User: The target is holo-[acyl-carrier-protein] synthase from Cyanobacteriota.

Target sequence: MNIYLGTDIVYIPRIQAALDRFGDRFLEKIYTPAEQKDCGQINSQETSIKGKMDRVSCNQLAGRWAAKEAVVKALGTGWRGLRYKDVEVERSDSGAPKVRLHGTAAELASAWGNCQWQLSLSHDGDYCTATAVALCSPHSTAPVGSNSDVTPFSGTGKMPVPQQN

Starting antibody Fv: VH: EVTLKESGPALVKPTQTLTLTCTFSGFSYSASRREGGWIRQPPGKALEWLANIAFADLKEYNPSLKNRLTISKDTSKNQVVLTMTNMDPVDTATYYCARVDTGYFDVWGQGTMVTVSS VL: DIQMTQSPSSLSASVGDRVTITCLASEDIDDKLAWYQQKPGKAPKLLIYAADNLQSGVPSRFSGSGSGTDYTLTISSLQPEDFATYYCQQYLKAPYTFGGGTKVEIK

The two are predicted to dock like this:
Amino acid sequence: MNIYLGTDIVYIPRIQAALDRFGDRFLEKIYTPAEQKDCGQINSQETSIKGKMDRVSCNQLAGRWAAKEAVVKALGTGWRGLRYKDVEVERSDSGAPKVRLHGTAAELASAWGNCQWQLSLSHDGDYCTATAVALCSPHSTAPVGSNSDVTPFSGTGKMPVPQQN
Amino acid sequence: EVTLKESGPALVKPTQTLTLTCTFSGFSYSASRREGGWIRQPPGKALEWLANIAFADLKEYNPSLKNRLTISKDTSKNQVVLTMTNMDPVDTATYYCARVDTGYFDVWGQGTMVTVSS
Amino acid sequence: DIQMTQSPSSLSASVGDRVTITCLASEDIDDKLAWYQQKPGKAPKLLIYAADNLQSGVPSRFSGSGSGTDYTLTISSLQPEDFATYYCQQYLKAPYTFGGGTKVEIK
Repeated sequence: MNIYLGTDIVYIPRIQAALDRFGDRFLEKIYTPAEQKDCGQINSQETSIKGKMDRVSCNQLAGRWAAKEAVVKALGTGWRGLRYKDVEVERSDSGAPKVRLHGTAAELASAWGNCQWQLSLSHDGDYCTATAVALCSPHSTAPVGSNSDVTPFSGTGKMPVPQQN
Repeated sequence: EVTLKESGPALVKPTQTLTLTCTFSGFSYSASRREGGWIRQPPGKALEWLANIAFADLKEYNPSLKNRLTISKDTSKNQVVLTMTNMDPVDTATYYCARVDTGYFDVWGQGTMVTVSS
Repeated sequence: DIQMTQSPSSLSASVGDRVTITCLASEDIDDKLAWYQQKPGKAPKLLIYAADNLQSGVPSRFSGSGSGTDYTLTISSLQPEDFATYYCQQYLKAPYTFGGGTKVEIK
């Protein structure tokens, strides 16, 4: 079992500025159609007049941006070889955010084995924050301990823990 | 603590292509976060915006320099690059790179003087 | 394109004077205005952003005001190091345009 963690903070007015400057080019580059719909597609239809978006929709876009960054930090690769849309933030039935990976991001996480992702978002004032955690277990058919991804801690431990040196 | 430094040729002949490189120091230039931009100033004249490159490689160009400008970034080298084609003596200026925040320029390089002469 | 008209083009003042520089935009720029100081042979330095927000490390004698199309940079008590050229810049939309500059000279 391996744990992967990333966190990020986004200054919300920067997202508003991107919307004002780039409009649909910004939305199409960063967010999936589902994400745009979940963030209040009302702005893309009724308020796309001149590229403005209400504060609630901008907070939601900023939160998803922070989530995408947090997930990529957990992957450890940065955006090299990844599209922003390869990391999709979905809204669950409870309203809680969930991570869905596509393309290269999905391939990277799949190489770790079976991964469960947890995502937490918050905002206060002009800032959004996101924390992404992946708990990954090797595929059941993969030889255990033959891979250098496993820590040297052996014994009966189930979760690798960094050794104190 | 953040510094920017322009590099490129000091002298260019008319019709040649100018390539300028801006190197960021003091922090990592991330493709997803930081914006870079270029501004020029002819001797004794006002500042003129040229181009910005934003996060996600979204780009903006001064339309008065139609089809002459290309901006790109290389995050592995912390660099922003400007290419300007078909140089003319009227393009003689000091060229500055700058860090962009929402459309204004909060940190500037020292500038590099580019002279275009036949 | 949004035109920025800056006035005066130059002024002479003494240390301790209150100096006011005006910037007019050809259309409402929604406080998306920055002010820069430039000394001879040096790069510009950001003073004010969003019309009235003082950049970190800039002395409090600098202030910005205005809204809509009319904006003002004020230096409450001019110091010897304030003799420079000042530029306004709109950043509501591209192309991001600068004023013509105001040269502040010692009297």

Advisor: All structures and outcomes here come from computational prediction, and none is measured in an experiment.

User: Numbering each chain sequentially, the first trial makes heavy A54→G, F55→L and T102→P. What happens?

Advisor: Heavy A54 rests on target F22, heavy F55 on target A18, F26 and W65, and heavy T102 on target A17. Predicted affinity decreases, so the start remains the incumbent. No reliable pose emerges; glycine and proline may disturb the shapes of their loops.

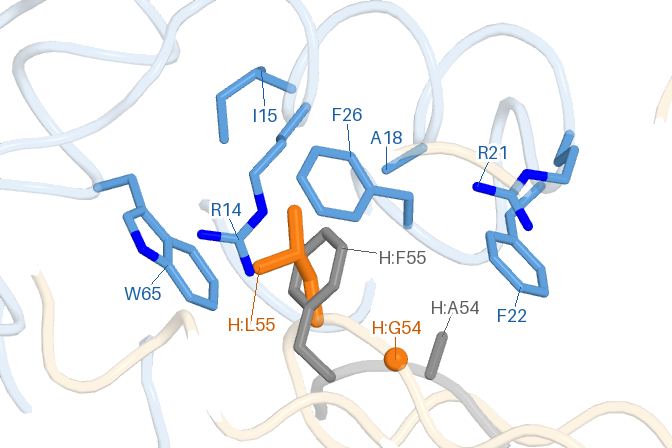
Heavy F55→L and A54→G near target A18, F22, F26 and W65, with old side chains gray, new ones orange and target residues blue. In every panel, a dashed line is a polar contact in that particular model; the text follows the consensus of the predictions, so the two can differ.

User: What about heavy R33→K, F55→V and L58→V?

Advisor: Heavy R33 forms a salt bridge with target D8 and a hydrogen bond to the I9 backbone. Heavy F55 and L58, in CDR-H2, together cover target F22, F26 and W65. The variant is predicted to bind far worse and cannot be placed with confidence. Two valines may be too short for that aromatic patch.

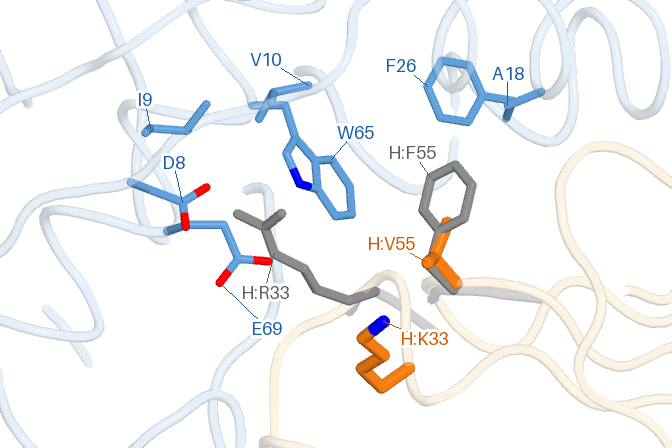
Heavy F55→V and R33→K, laid onto the earlier pose, beside target D8, I9, F26 and W65.

User: And heavy R33→G, L58→T and D101→K?

Advisor: Heavy R33 and D101 pair with target D8 and R14 respectively, while heavy L58 lies against target F22, R25, F26 and K29. Predicted affinity decreases sharply. There is no dependable pose, but giving up two charge pairs and a hydrophobic contact is a plausible cause.

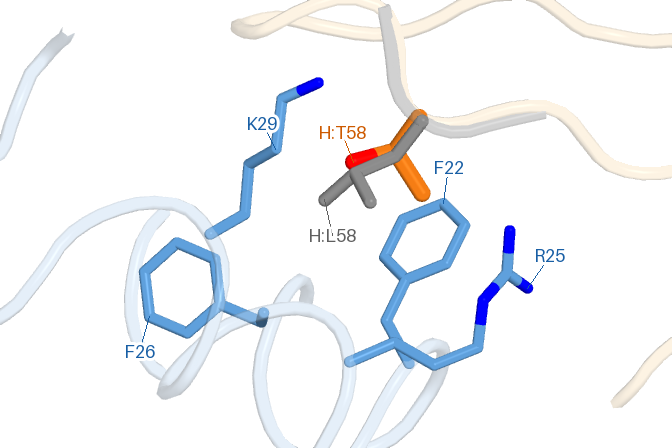
Heavy L58→T on the earlier pose, with target F22, R25, F26 and K29.

User: How do heavy R33→N, A56→Y and D101→Y fare?

Advisor: The same two salt bridges are involved, plus heavy A56, which touches target I30 and Y84 and bonds through its backbone to target K29. This design is predicted to bind worse. Heavy N33 hydrogen-bonds to target R14, heavy Y56 to target W65 and E69, and heavy Y101 meets target Y11. These contacts apparently fail to repay the lost pairings.

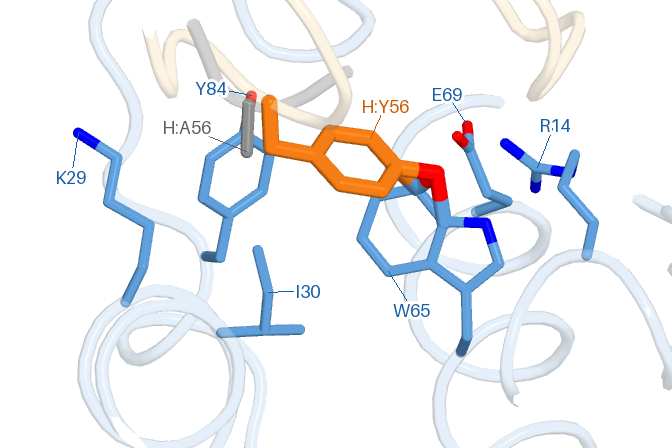
Heavy A56→Y among target I30, W65, E69 and Y84.

User: Next are heavy S32→N, F55→D and L58→Y.

Advisor: Heavy S32 touches target W65 and hydrogen-bonds to target E69, while heavy F55 and L58 cover the aromatic patch. A large decrease in predicted affinity follows, with no trustworthy pose. Burying aspartate among aromatic rings is probably costly, though its effect is not isolated.

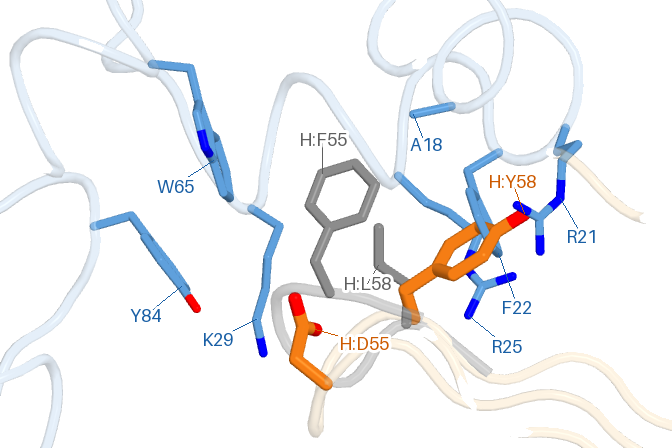
Heavy L58→Y and F55→D, superimposed on the earlier pose, near target A18, F22 and W65.

User: What do heavy R33→Q, R34→M and F55→I do?

Advisor: Heavy R33 pairs with target D8 but also sits near the positive target K73. Heavy R34 has no steady contact, and heavy F55 touches target A18, F26 and W65. Predicted affinity increases, and all three changes enter the incumbent.

Heavy Q33 hydrogen-bonds to target D8, R14 and the I9 backbone, while heavy M34 remains without a steady partner. Heavy I55 keeps the ring's contacts and adds target R14, which loses its salt bridge to heavy D101. Less charge repulsion and a better hydrophobic fit could both contribute.

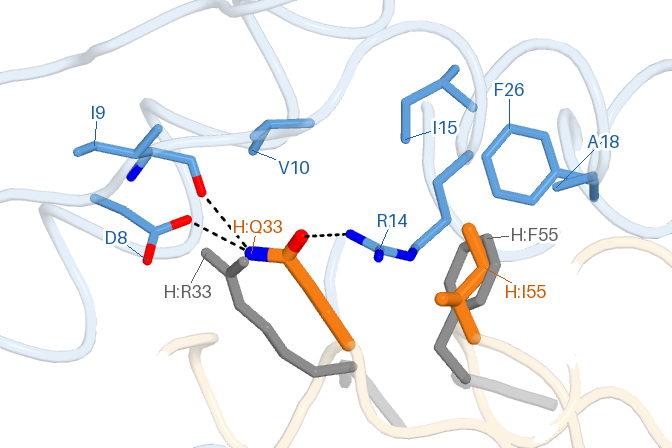
Heavy F55→I and R33→Q with target D8, I9, R14, A18 and F26.

User: What about heavy E35→W, I55→V and T102→E?

Advisor: Heavy E35 pairs with target R21, heavy I55 touches target R14, A18, F26 and W65, and heavy T102 meets target A17. The variant is predicted to bind worse. The pose shifts, with heavy W35 spreading over target R14, A17, A18, R21 and F22, while heavy V55 retains only target F26 and W65. Tryptophan's surface may not compensate for the lost charge pair and valine's shorter reach.

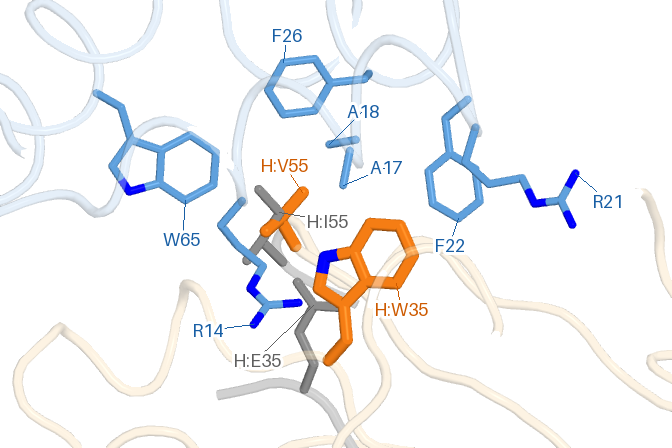
Heavy I55→V and E35→W beside target R14, A18, R21, F26 and W65.

User: And heavy Q33→F, I55→L and T102→R?

Advisor: Heavy Q33 bonds to target D8, I9 and R14, heavy I55 sits in the aromatic patch, and heavy T102 touches target A17. Predicted affinity is about the same, so the incumbent stays. Heavy F33 lies against target V10, R14 and W65, heavy L55 keeps target A18, F26 and W65, and heavy R102 adds target P13. Nonpolar contact seems able to replace the hydrogen bonds.

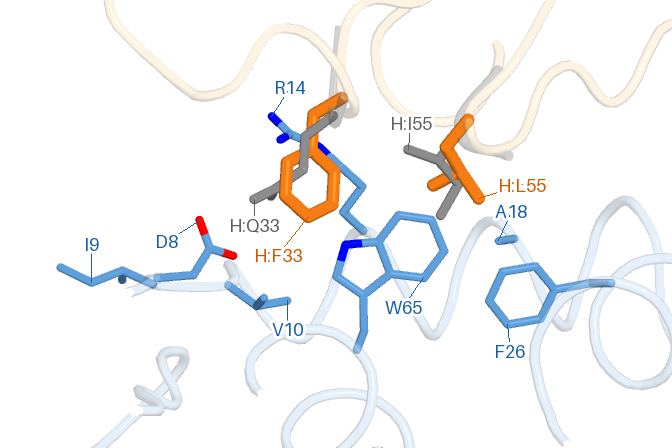
Heavy Q33→F and I55→L near target V10, R14, F26 and W65.

User: What follows from heavy S30→Y, A56→Y and L58→E?

Advisor: Heavy S30 only grazes target D8, E69 and K73. Heavy A56 nestles against target K29, I30 and W65, and heavy L58 against target F22, R25 and F26. Predicted affinity decreases greatly, and the placement is uncertain. Crowding at heavy 56 and a charge against aromatic rings are possible causes.

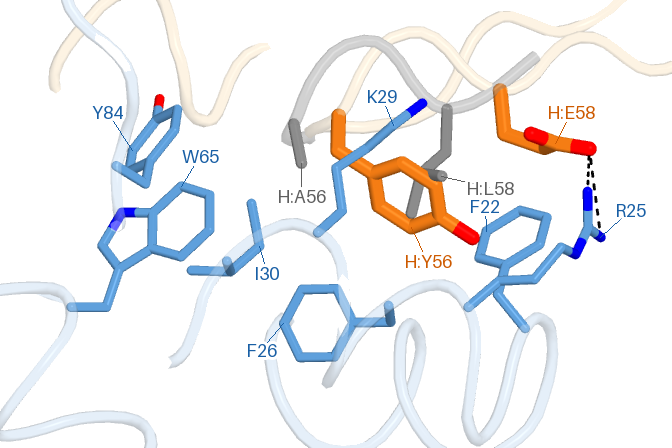
Heavy A56→Y and L58→E with target F22, F26, K29, I30 and W65.

User: How about heavy Y29→E, A56→D and T102→D?

Advisor: Heavy Y29 leans on target R14, heavy A56 on target K29, I30 and W65, and heavy T102 on target A17. This version is predicted to bind much worse, without a credible pose. Despite the target's nearby positive charges, carboxylates may lose too much hydration at these packing sites.

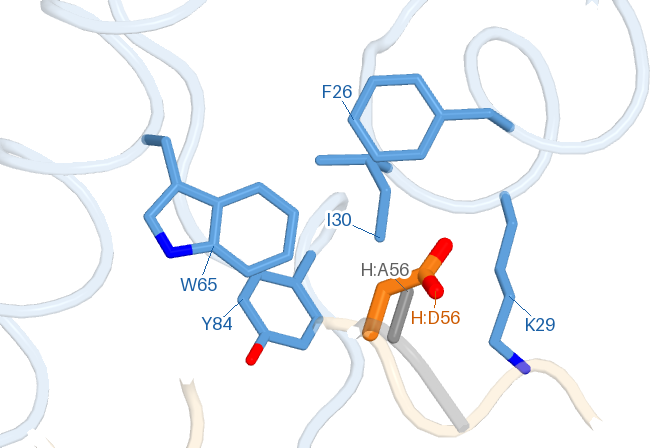
Heavy A56→D beside target K29, I30, W65 and Y84.

User: Next come heavy Y29→N, D57→E and E60→D.

Advisor: Heavy Y29 rests on target R14, heavy D57 brushes target K29, and heavy E60 pairs with target R21 while touching target F22. Predicted affinity hardly moves, leaving the incumbent in place. Heavy N29 and E57 make only marginal contact, and heavy D60 keeps target F22 but loses the salt bridge. That pairing appears dispensable here.

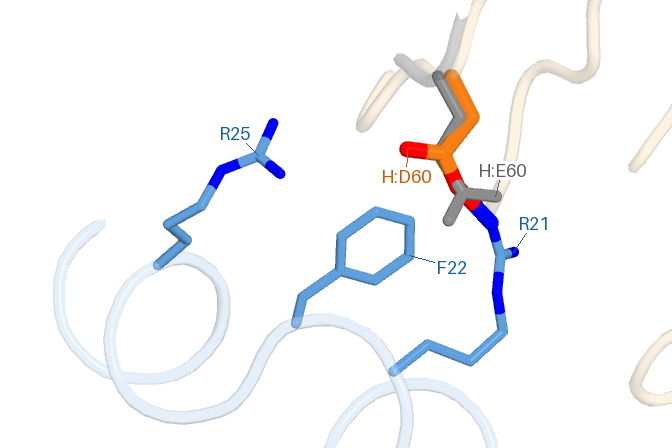
Heavy E60→D near target R21, F22 and R25.

User: What do heavy Y29→W, L58→M and E60→V give?

Advisor: Heavy Y29 contacts target R14, heavy L58 target F22, R25 and F26, and heavy E60 target R21 and F22. Predicted affinity decreases. Heavy W29 adds target Y11 and heavy M58 adds target K29, while heavy V60 loses the salt bridge. The previous trial tolerates that loss, so the contacts do not clearly explain this result.

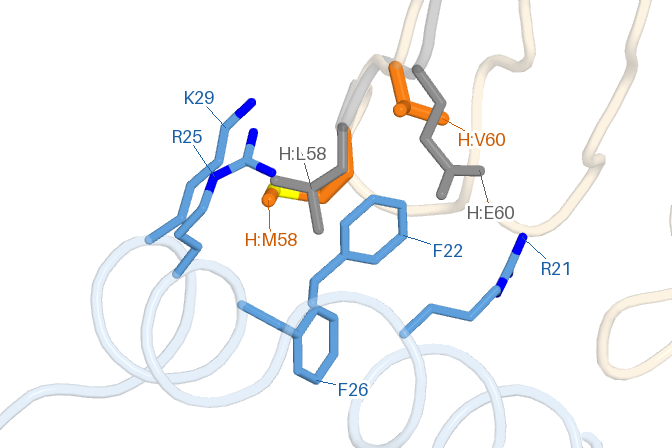
Heavy L58→M and E60→V with target R21, F22, R25, F26 and K29.

User: And heavy S32→G, I55→D and L58→W?

Advisor: Heavy S32 hydrogen-bonds to target E69, and heavy I55 and L58 share the aromatic patch. The design is predicted to bind far worse, and no pose is convincing. Aspartate again looks ill suited to a hydrophobic site, although tryptophan's bulk or the missing serine hydroxyl may also matter.

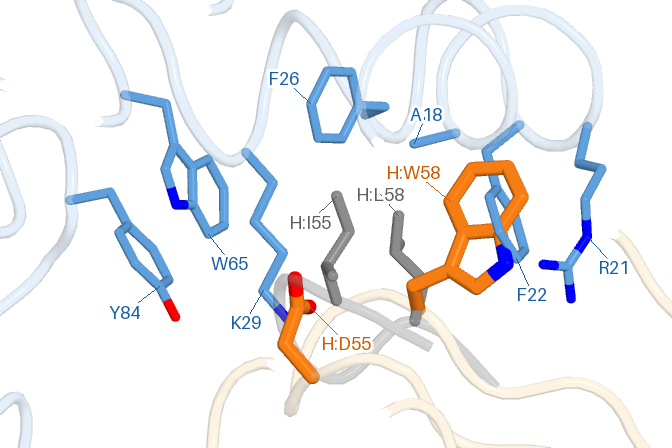
Heavy L58→W and I55→D, overlaid on the earlier pose, among target A18, F22, F26 and W65.

User: What about heavy A54→D and K59→Q with light Y96→Q?

Advisor: Heavy A54 touches target F22, heavy K59 skims target F22 and R25, and light Y96 grazes target R21. Predicted affinity is essentially unchanged, and the incumbent stands. The replacements make similar contacts. Target R21 loses its bridge to heavy E35 but bonds to the light Y91 backbone, and heavy A56 gains target F26, so gains and losses may cancel.

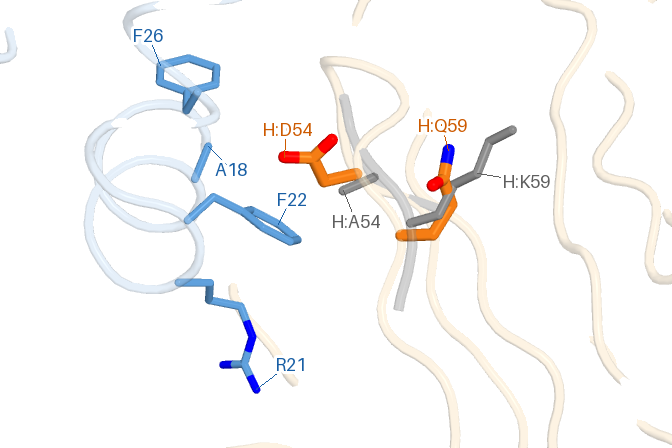
Heavy A54→D and K59→Q beside target A18, R21, F22 and F26.

User: How do heavy Y29→H and L58→I fare with light Y96→W?

Advisor: Heavy Y29 lies on target R14, heavy L58 covers target F22, R25 and F26, and light Y96 just reaches target R21. The combination is predicted to bind worse. Heavy H29 moves to target I9, heavy I58 loses target R25, and light W96 stays peripheral. Heavy E60 and T102 also lose packing, which may outweigh new contacts at heavy A56 and D57.

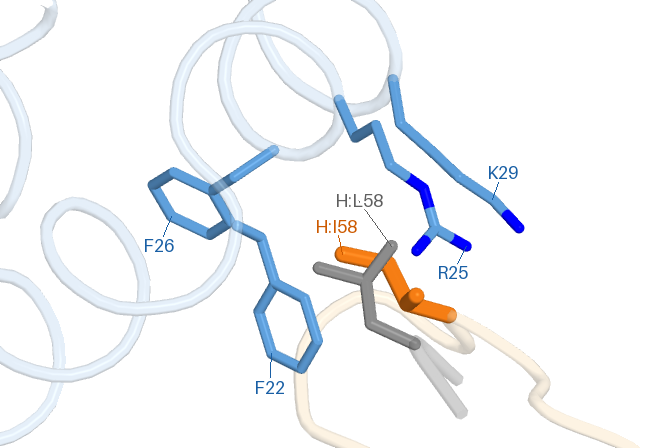
Heavy L58→I against target F22, R25, F26 and K29.

User: And heavy A54→E and E60→D with light Y96→N?

Advisor: Heavy A54 and E60 both touch target F22, heavy E60 pairs with target R21, and light Y96 brushes that arginine. Predicted affinity increases, making this the incumbent.

In a shifted pose, heavy E54 lies against target R21 and F22 and forms a salt bridge with the arginine, replacing those from heavy E35 and E60. Light N96 hydrogen-bonds to it too, and heavy D60 pairs with target R25. Heavy I55 gains target F22, while heavy D57 and K59 add backbone bonds to target K29 and R25. Heavy D60 brings no gain in its earlier combination, so the benefit may come from giving both arginines an acidic partner.

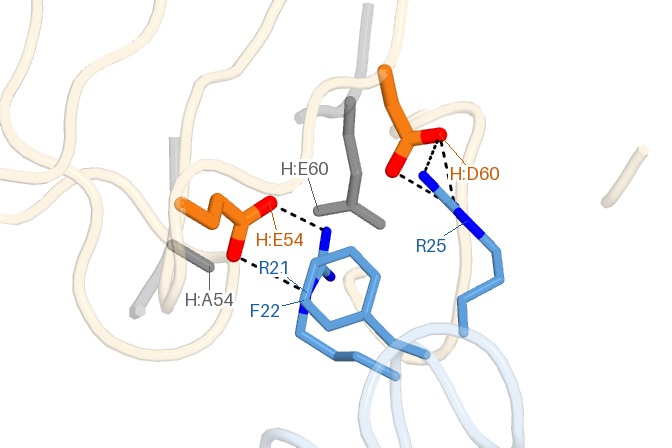
Heavy A54→E and E60→D with target R21, F22 and R25.

User: Which design is best overall?

Advisor: This incumbent, carrying heavy R33→Q, R34→M, A54→E, F55→I and E60→D plus light Y96→N. It is predicted to bind far better than the start, with moderate confidence in its modelled interface.

Final design: VH: EVTLKESGPALVKPTQTLTLTCTFSGFSYSASQMEGGWIRQPPGKALEWLANIEIADLKDYNPSLKNRLTISKDTSKNQVVLTMTNMDPVDTATYYCARVDTGYFDVWGQGTMVTVSS VL: DIQMTQSPSSLSASVGDRVTITCLASEDIDDKLAWYQQKPGKAPKLLIYAADNLQSGVPSRFSGSGSGTDYTLTISSLQPEDFATYYCQQYLKAPNTFGGGTKVEIK

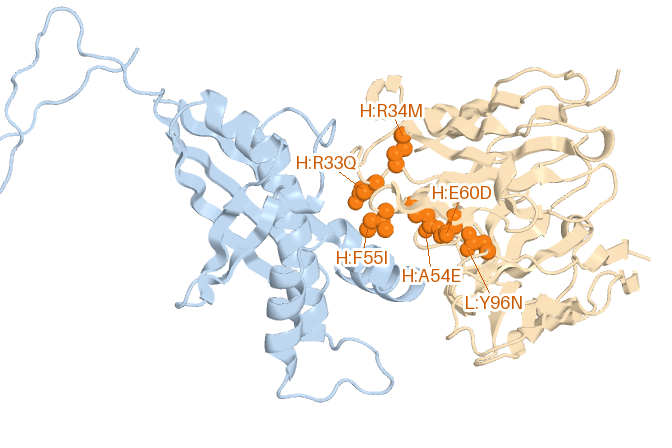
The whole final complex, with the target pale blue, the binder pale orange and side chains that differ from the start as orange spheres.

User: What does this target want from a binder?

Advisor: The predictions favor a hydrophobic CDR-H2 core on the helical patch around target F22, F26 and W65: isoleucine at heavy 55, or perhaps leucine, a small alanine at heavy 56 and leucine at heavy 58.

Around it, they favor polar partners for the target's arginines: heavy E54 and light N96 for R21, heavy D60 for R25, and heavy E35 and a neutral Q33 for R14. Heavy S32 bonds to target E69, and the CDR-H2 backbone engages target R25 and K29.

Because changes always come in groups, single-position lessons remain inferences. Still, the predictions argue against aspartate or valine at heavy 55, bulk or negative charge at heavy 56, and replacing heavy L58, where every substitution tried accompanies lower predicted affinity.